# Tuning a minibinder for protoporphyrinogen IX dehydrogenase

The target is protoporphyrinogen IX dehydrogenase [quinone] from Ferrimonas.

Target sequence: MPGVLIVYMSRRGHTARVTRTIMRTIQAQGTECDMMDVVEAKHEGIDWDKYHTVVVGAPVLYGNFDDTVWEFIEKHRSELEARNNAFFCLSVVARNPAKATVEGNRYMQKFTAKSPWKPNLLKVFAGKVDYPNWGFWDSLSIKFIMKMTKGPTDPNTVIDYTDWDEVEAFSLAVNEMSQEG

Starting minibinder: GLLRKIQRQTANYLRFVTFAKQFYLEEIKEEDKENAEENEKILRDTLAYAEAGYIQKVKDLIREYLESQ

Predicted structure:
Amino acid sequence: MPGVLIVYMSRRGHTARVTRTIMRTIQAQGTECDMMDVVEAKHEGIDWDKYHTVVVGAPVLYGNFDDTVWEFIEKHRSELEARNNAFFCLSVVARNPAKATVEGNRYMQKFTAKSPWKPNLLKVFAGKVDYPNWGFWDSLSIKFIMKMTKGPTDPNTVIDYTDWDEVEAFSLAVNEMSQEG
Amino acid sequence: GLLRKIQRQTANYLRFVTFAKQFYLEEIKEEDKENAEENEKILRDTLAYAEAGYIQKVKDLIREYLESQ
Repeated sequence: MPGVLIVYMSRRGHTARVTRTIMRTIQAQGTECDMMDVVEAKHEGIDWDKYHTVVVGAPVLYGNFDDTVWEFIEKHRSELEARNNAFFCLSVVARNPAKATVEGNRYMQKFTAKSPWKPNLLKVFAGKVDYPNWGFWDSLSIKFIMKMTKGPTDPNTVIDYTDWDEVEAFSLAVNEMSQEG
Repeated sequence: GLLRKIQRQTANYLRFVTFAKQFYLEEIKEEDKENAEENEKILRDTLAYAEAGYIQKVKDLIREYLESQ
């Protein structure tokens, strides 16, 4: 029975939205799929026997991934490796197509060098800029990146750079992978 | 209280400036050929201010940069 679990970290909601879209796409193929926030997964535990495929998703924050993401990977390495598995990230620099690949995205390269877990499938998505709805520090950090990369810094800027066709394609690849195990 | 809020603000600025310097070195410097020495110095000095706890100076430098142009 090929259940899929998506464990994600989301700071401002966009990674959760991408995750929900992935989950619903997989469910539309007739595959059982659940999603859990990484904090929820830590507190509630995971019934690993329900899942033969696991996906981990997280945004790049300050050039890295949150400690809770790394803690999850390190703690559950054997469970991840025992299953079909994938990792995706959201990265604001990936609005540039050259940075929207595993090879071209420095943060995904840093992930693959550092992570003890080597995912079967890797994906980079661009994210969303939503300065009006972000707190001071998240807005400041992204405005700085945007200024340096000649992107928008107007405090009223709301732009979704996510390629939703690529999100759907990734979802279908995960679904295909889940049926092979 | 107020002391913990100030400590968190100081830590946030240090984290931000550390990231900003690294981002510049990794993603921007090669395209910023004519200004690289100056910009590297500015980022290095801003980091030193943040490490020393001179947070108002750090705030002023960030604001100046974002408002430039």

Every structure and binding change described here comes from computational prediction, with no experimental measurement behind it.

## Round 1: E26V

Q: What does E26V do in the binder's first helix?

A: Predicted affinity is lower, so the starting design remains the current lead. E26 forms a salt bridge with the target's K110, rests against R106 and makes a backbone hydrogen bond to it. Valine has no charge to offer this basic patch, which may explain the loss, though the mutant's pose is too uncertain to interpret.

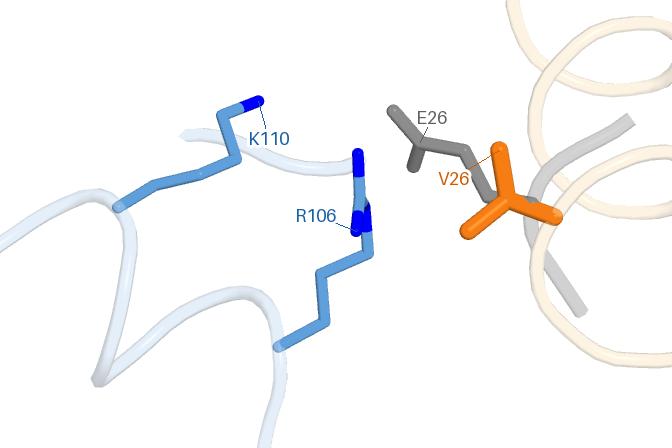
E26V beside target R106 and K110, with the old side chain in gray, the new one in orange and target residues in blue. These views use one predicted model apiece and draw its polar contacts as dashes; some don't hold up in repeat predictions, and the text doesn't count them.

## Round 2: F19Q

Q: How does the polar substitution F19Q fare in the first helix?

A: Predicted binding is about the same, and the mutation is set aside. F19 lies against target Y62, G63 and I145, whereas glutamine only grazes Y62. The binder's E26 also loses its backbone hydrogen bond to R106. The contacts don't explain why these losses cost so little.

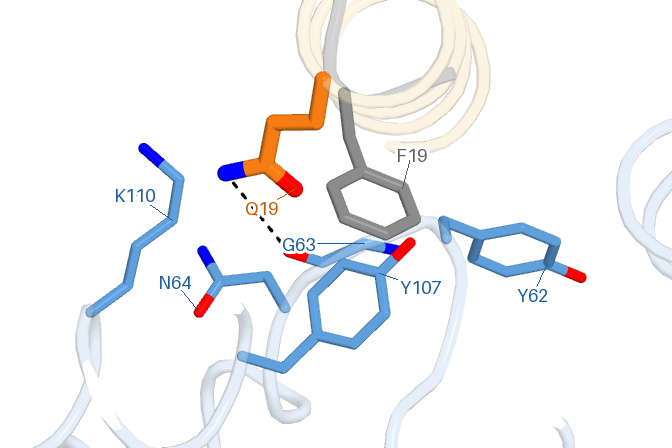
F19Q near target Y62, G63 and Y107, with the old binder overlaid on the new pose.

## Round 3: Y65F

Q: What happens when Y65F removes a hydroxyl from the second helix?

A: Predicted affinity is much higher, making this the current lead. Y65 touches target F144, K147 and M148, and phenylalanine keeps F144 and M148. Elsewhere, binder F23 gains F144 and Q69 reaches K147 and M148, while Y24, I62 and L66 each give up a contact. A purely nonpolar ring may suit this greasy surface better, although the accompanying shifts could also contribute.

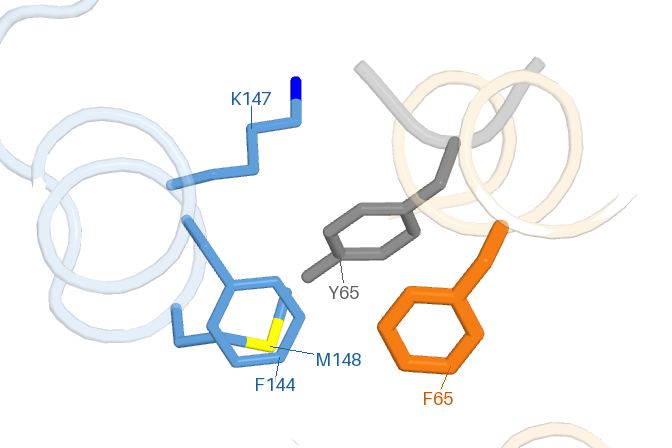
Y65F with target F144, K147 and M148.

## Round 4: A20L

Q: What comes of A20L, a larger side chain in the first helix?

A: Predicted binding is much weaker, and the Y65F design stays. Leucine touches target F144 just as alanine does, but its neighbours adjust. Binder F23 trades F144 for Y107, R15 leaves Y62, and Y24 and I62 pick up M148 and F144, respectively. Leucine's shape may unsettle the surrounding packing.

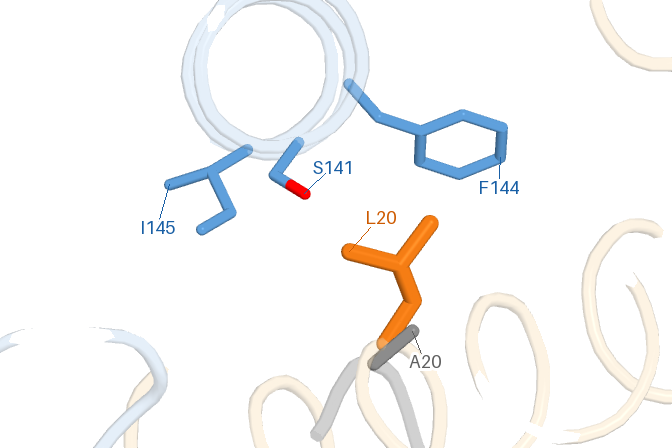
A20L next to target S141, F144 and I145.

## Round 5: E26N

Q: How does E26N, polar but uncharged, compare with glutamate?

A: Predicted affinity falls sharply, so E26 stays. Asparagine preserves the packing and backbone hydrogen bond with target R106, but the K110 salt bridge disappears, and binder E27 stops resting on R106. Since both valine and asparagine lower predicted affinity, the negative charge probably matters here.

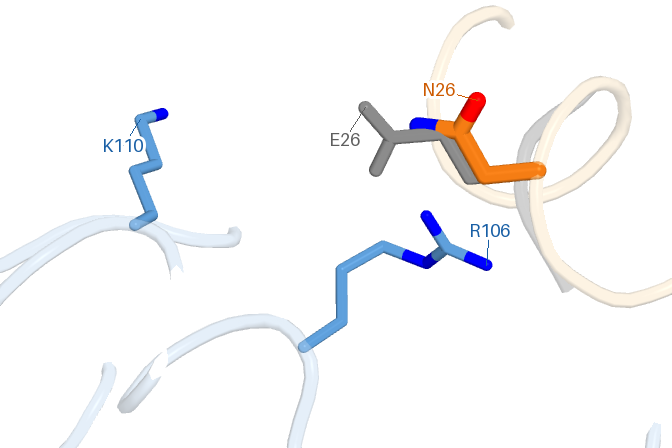
E26N facing target R106 and K110.

## Round 6: L66A

Q: What is the effect of L66A, near the end of the second helix?

A: Predicted binding is stronger, and Y65F+L66A becomes the current lead. L66 sits against target F144 and K147, while alanine makes no lasting contact. Binder F65 leaves F144 and M148, and F16 leaves F144. In exchange, F19 gains S141 and F144, and Q9 hydrogen bonds to W137. The benefit seems indirect, perhaps because trimming the leucine lets the helices settle differently.

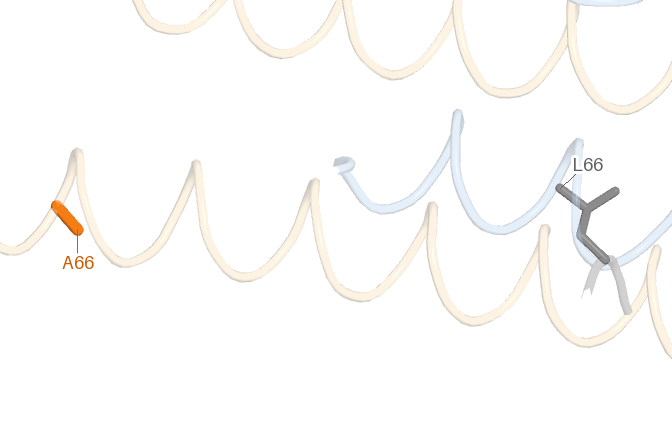
L66A with the old binder overlaid on the new pose and no target residue close enough to draw.

## Round 7: L43R

Q: What does L43R do, placing a charge in the second helix?

A: Predicted affinity holds steady, so the current lead keeps leucine. Both side chains touch target F144, and arginine's long hydrocarbon stem can plausibly stand in for leucine. Binder E31 adds a salt bridge to R106 and T46 reaches L140, without a net predicted gain.

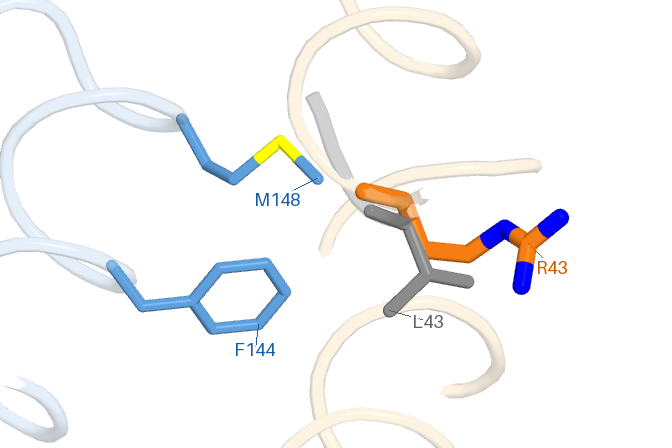
L43R beside target F144 and M148.

## Round 8: A20I

Q: How does A20I fare against target F144?

A: Predicted binding is essentially unchanged, and alanine stays. Isoleucine keeps the F144 contact. Binder F19 loses F144 and F23 loses M148, while T46 gains L140. Size alone therefore cannot account for the leucine result. Branching could matter, but so could the different background, since this design carries L66A.

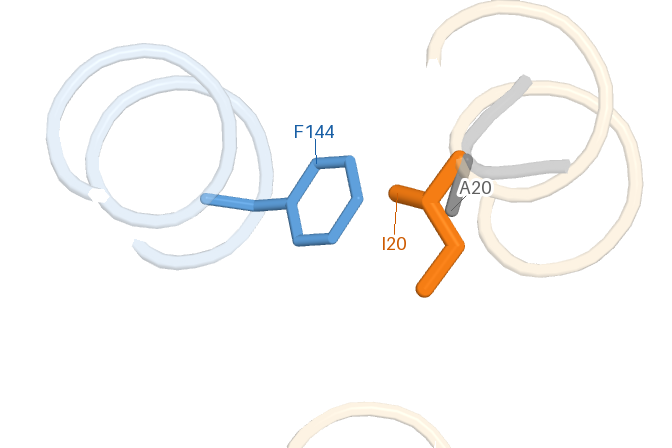
A20I against target F144.

## Round 9: N12V

Q: What if N12V puts a nonpolar side chain beside target W137?

A: There is no appreciable change in predicted affinity, and the current lead stands. Valine leans on the tryptophan as asparagine does. Binder Q9 loses its hydrogen bond to W137, while F16 gains Y62 and T46 gains L140. Extra hydrophobicity seems to bring little here.

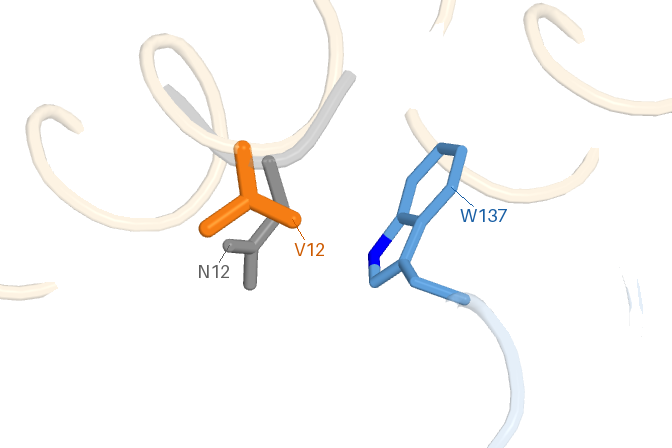
N12V alongside target W137.

## Round 10: E27Y

Q: What follows when E27Y swaps a first-helix acid for an aromatic ring?

A: Predicted binding stays level, so the mutation is not kept. E27 forms salt bridges with target K99 and R106, whereas tyrosine lies against V93, R106 and Y107. Binder E31 picks up a salt bridge to R106, and E26 stops packing on that arginine. The new contacts may offset the lost charge pairing.

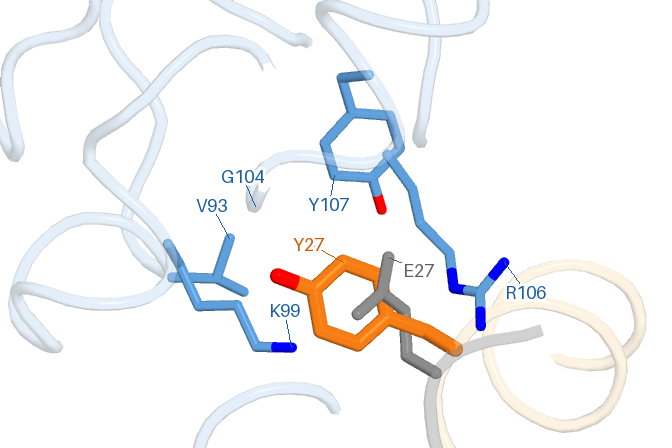
E27Y among target V93, K99, R106 and Y107.

## Round 11: E31K

Q: How does the charge reversal E31K affect the first helix?

A: Predicted affinity is about the same, leaving the current lead in place. The salt bridge to target K99 gives way to a lysine near the like charges of K99 and R106, and binder T46 gains L140. Repulsion might be expected, but this site may be exposed enough for water to screen it.

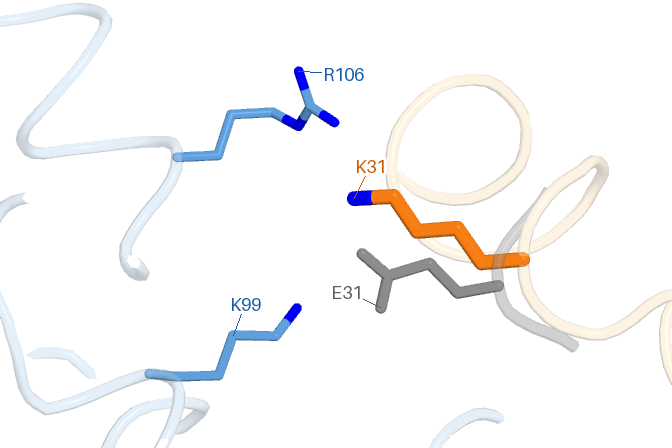
E31K near target K99 and R106.

## Round 12: R15W

Q: What does R15W do where the first helix meets the target's loops?

A: Predicted binding is far weaker, so arginine stays. R15 rests on target Y62 and sits near the positively charged R11. Tryptophan keeps the Y62 contact and removes that apparent repulsion, so the contacts don't explain the drop. The rigid ring may simply fit less well than a flexible arginine.

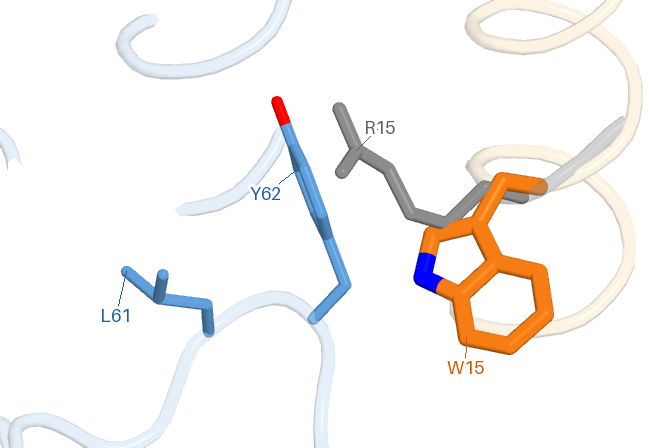
R15W beside target L61 and Y62.

## Round 13: F16Y

Q: What changes when F16Y adds a hydroxyl in the first helix?

A: Predicted affinity is comparable, and phenylalanine is retained. Tyrosine preserves the packing on target W137, L140 and S141, reaches Y62, and hydrogen bonds to the L140 backbone. Binder F19 loses G63. The new bond may only repay the cost of pulling a hydroxyl out of water.

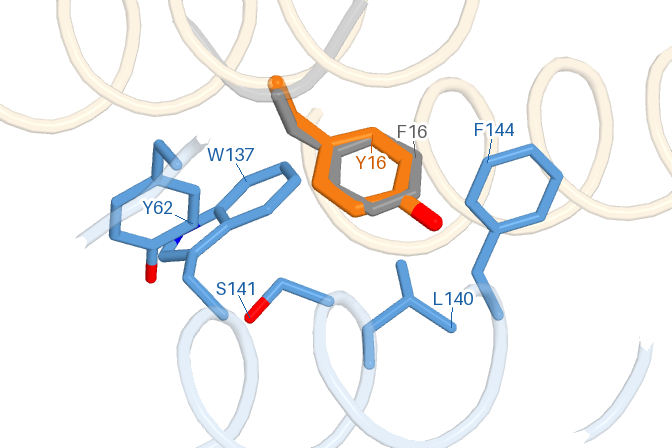
F16Y with target Y62, W137, L140, S141 and F144.

## Round 14: N12D

Q: How does N12D fare, bringing a negative charge to the first helix?

A: Predicted binding is effectively the same, so N12 remains. Aspartate touches target W137, as asparagine and valine do. This position appears to accept small side chains of quite different chemistry.

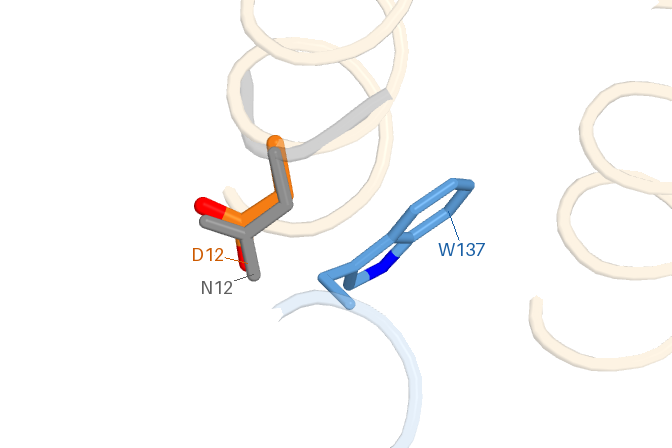
N12D next to target W137.

## Round 15: L43I

Q: Does L43I, a change of branching in the second helix, make a difference?

A: Predicted affinity is unchanged, as is the current lead. Isoleucine maintains the contact with target F144. Leucine, arginine and isoleucine all offer hydrocarbon surface to that ring, which may be all it needs.

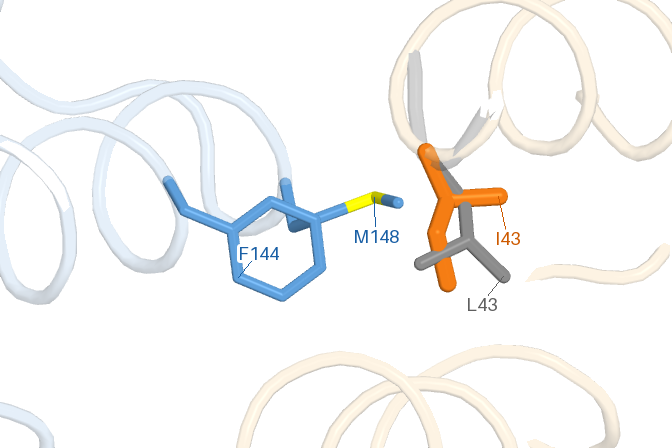
L43I near target F144 and M148.

## Round 16: L25A

Q: What is the result of shortening a first-helix side chain with L25A?

A: Predicted binding stays where it was, and the mutation is not carried forward. Neither leucine nor alanine touches the target consistently, which likely explains the indifference.

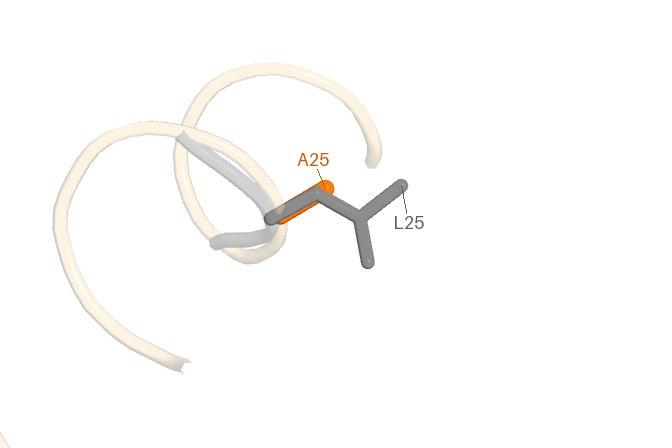
L25A, with no target residue near enough to be drawn.

## Round 17: E31S

Q: What about E31S, a small neutral residue in place of the acid?

A: Predicted affinity is again about the same, so E31 stays. Serine gives up the salt bridge to target K99 and makes no stable contact, while binder T46 gains L140. Together with the lysine result, this suggests that the bridge contributes little.

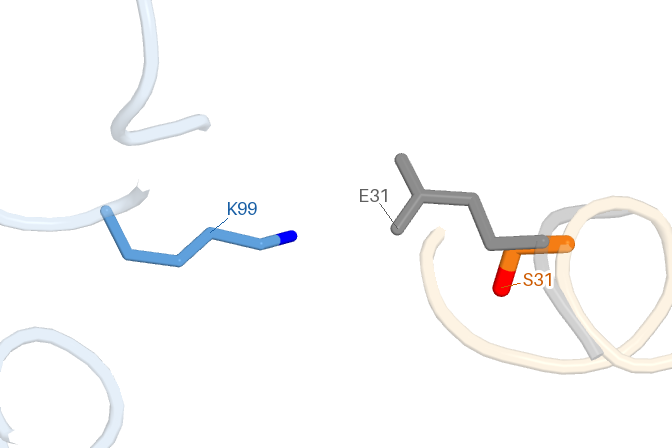
E31S near target K99.

## Round 18: Y24D

Q: What happens when Y24D replaces a first-helix ring with an acid?

A: Predicted binding is much weaker, and the mutation is dropped. Y24 rests on target M148, whereas aspartate touches R106 in a shifted pose. Binder F16 trades L140 for F144, F19 and A20 both lose F144, and E31 and D32 meet T149 and K150, respectively. A short, charged side chain probably cannot cover the methionine or hold the helix in place.

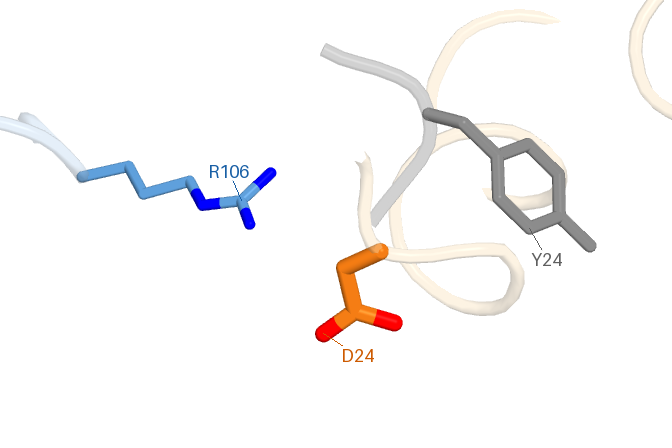
Y24D and target R106, with the old binder overlaid on the new pose.

## What this target wants

The best design overall is Y65F+L66A, with much stronger predicted binding than the start and a confidently modelled interface.

Final sequence: GLLRKIQRQTANYLRFVTFAKQFYLEEIKEEDKENAEENEKILRDTLAYAEAGYIQKVKDLIREFAESQ

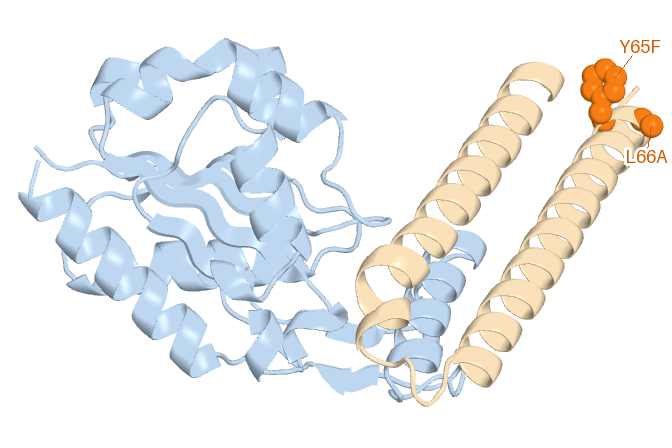
The final complex, with the target in pale blue, the binder in pale orange and the mutated side chains as orange spheres.

The predictions favor a largely nonpolar face against the target's helix from F136 to M148. Binder F16, F19, A20, F23 and Y24 supply it from the first helix, supported by I42, L43, T46 and Y49 from the second. Position 16 accepts phenylalanine or tyrosine, and position 43 takes several side chains with hydrocarbon bulk. Phenylalanine at 65 and alanine at 66 are favored, although neither touches the target in the final model, so their benefit may lie in how the helices sit.

At the basic patch formed by target R106 and K110, the predictions favor glutamate at binder position 26. Positions 12, 25, 27 and 31 tolerate the substitutions tried, as position 19 tolerates glutamine in the starting design.

The changes to avoid, as modelled, are valine or asparagine at 26, aspartate at 24, tryptophan at 15 and leucine at 20, where alanine is sufficient.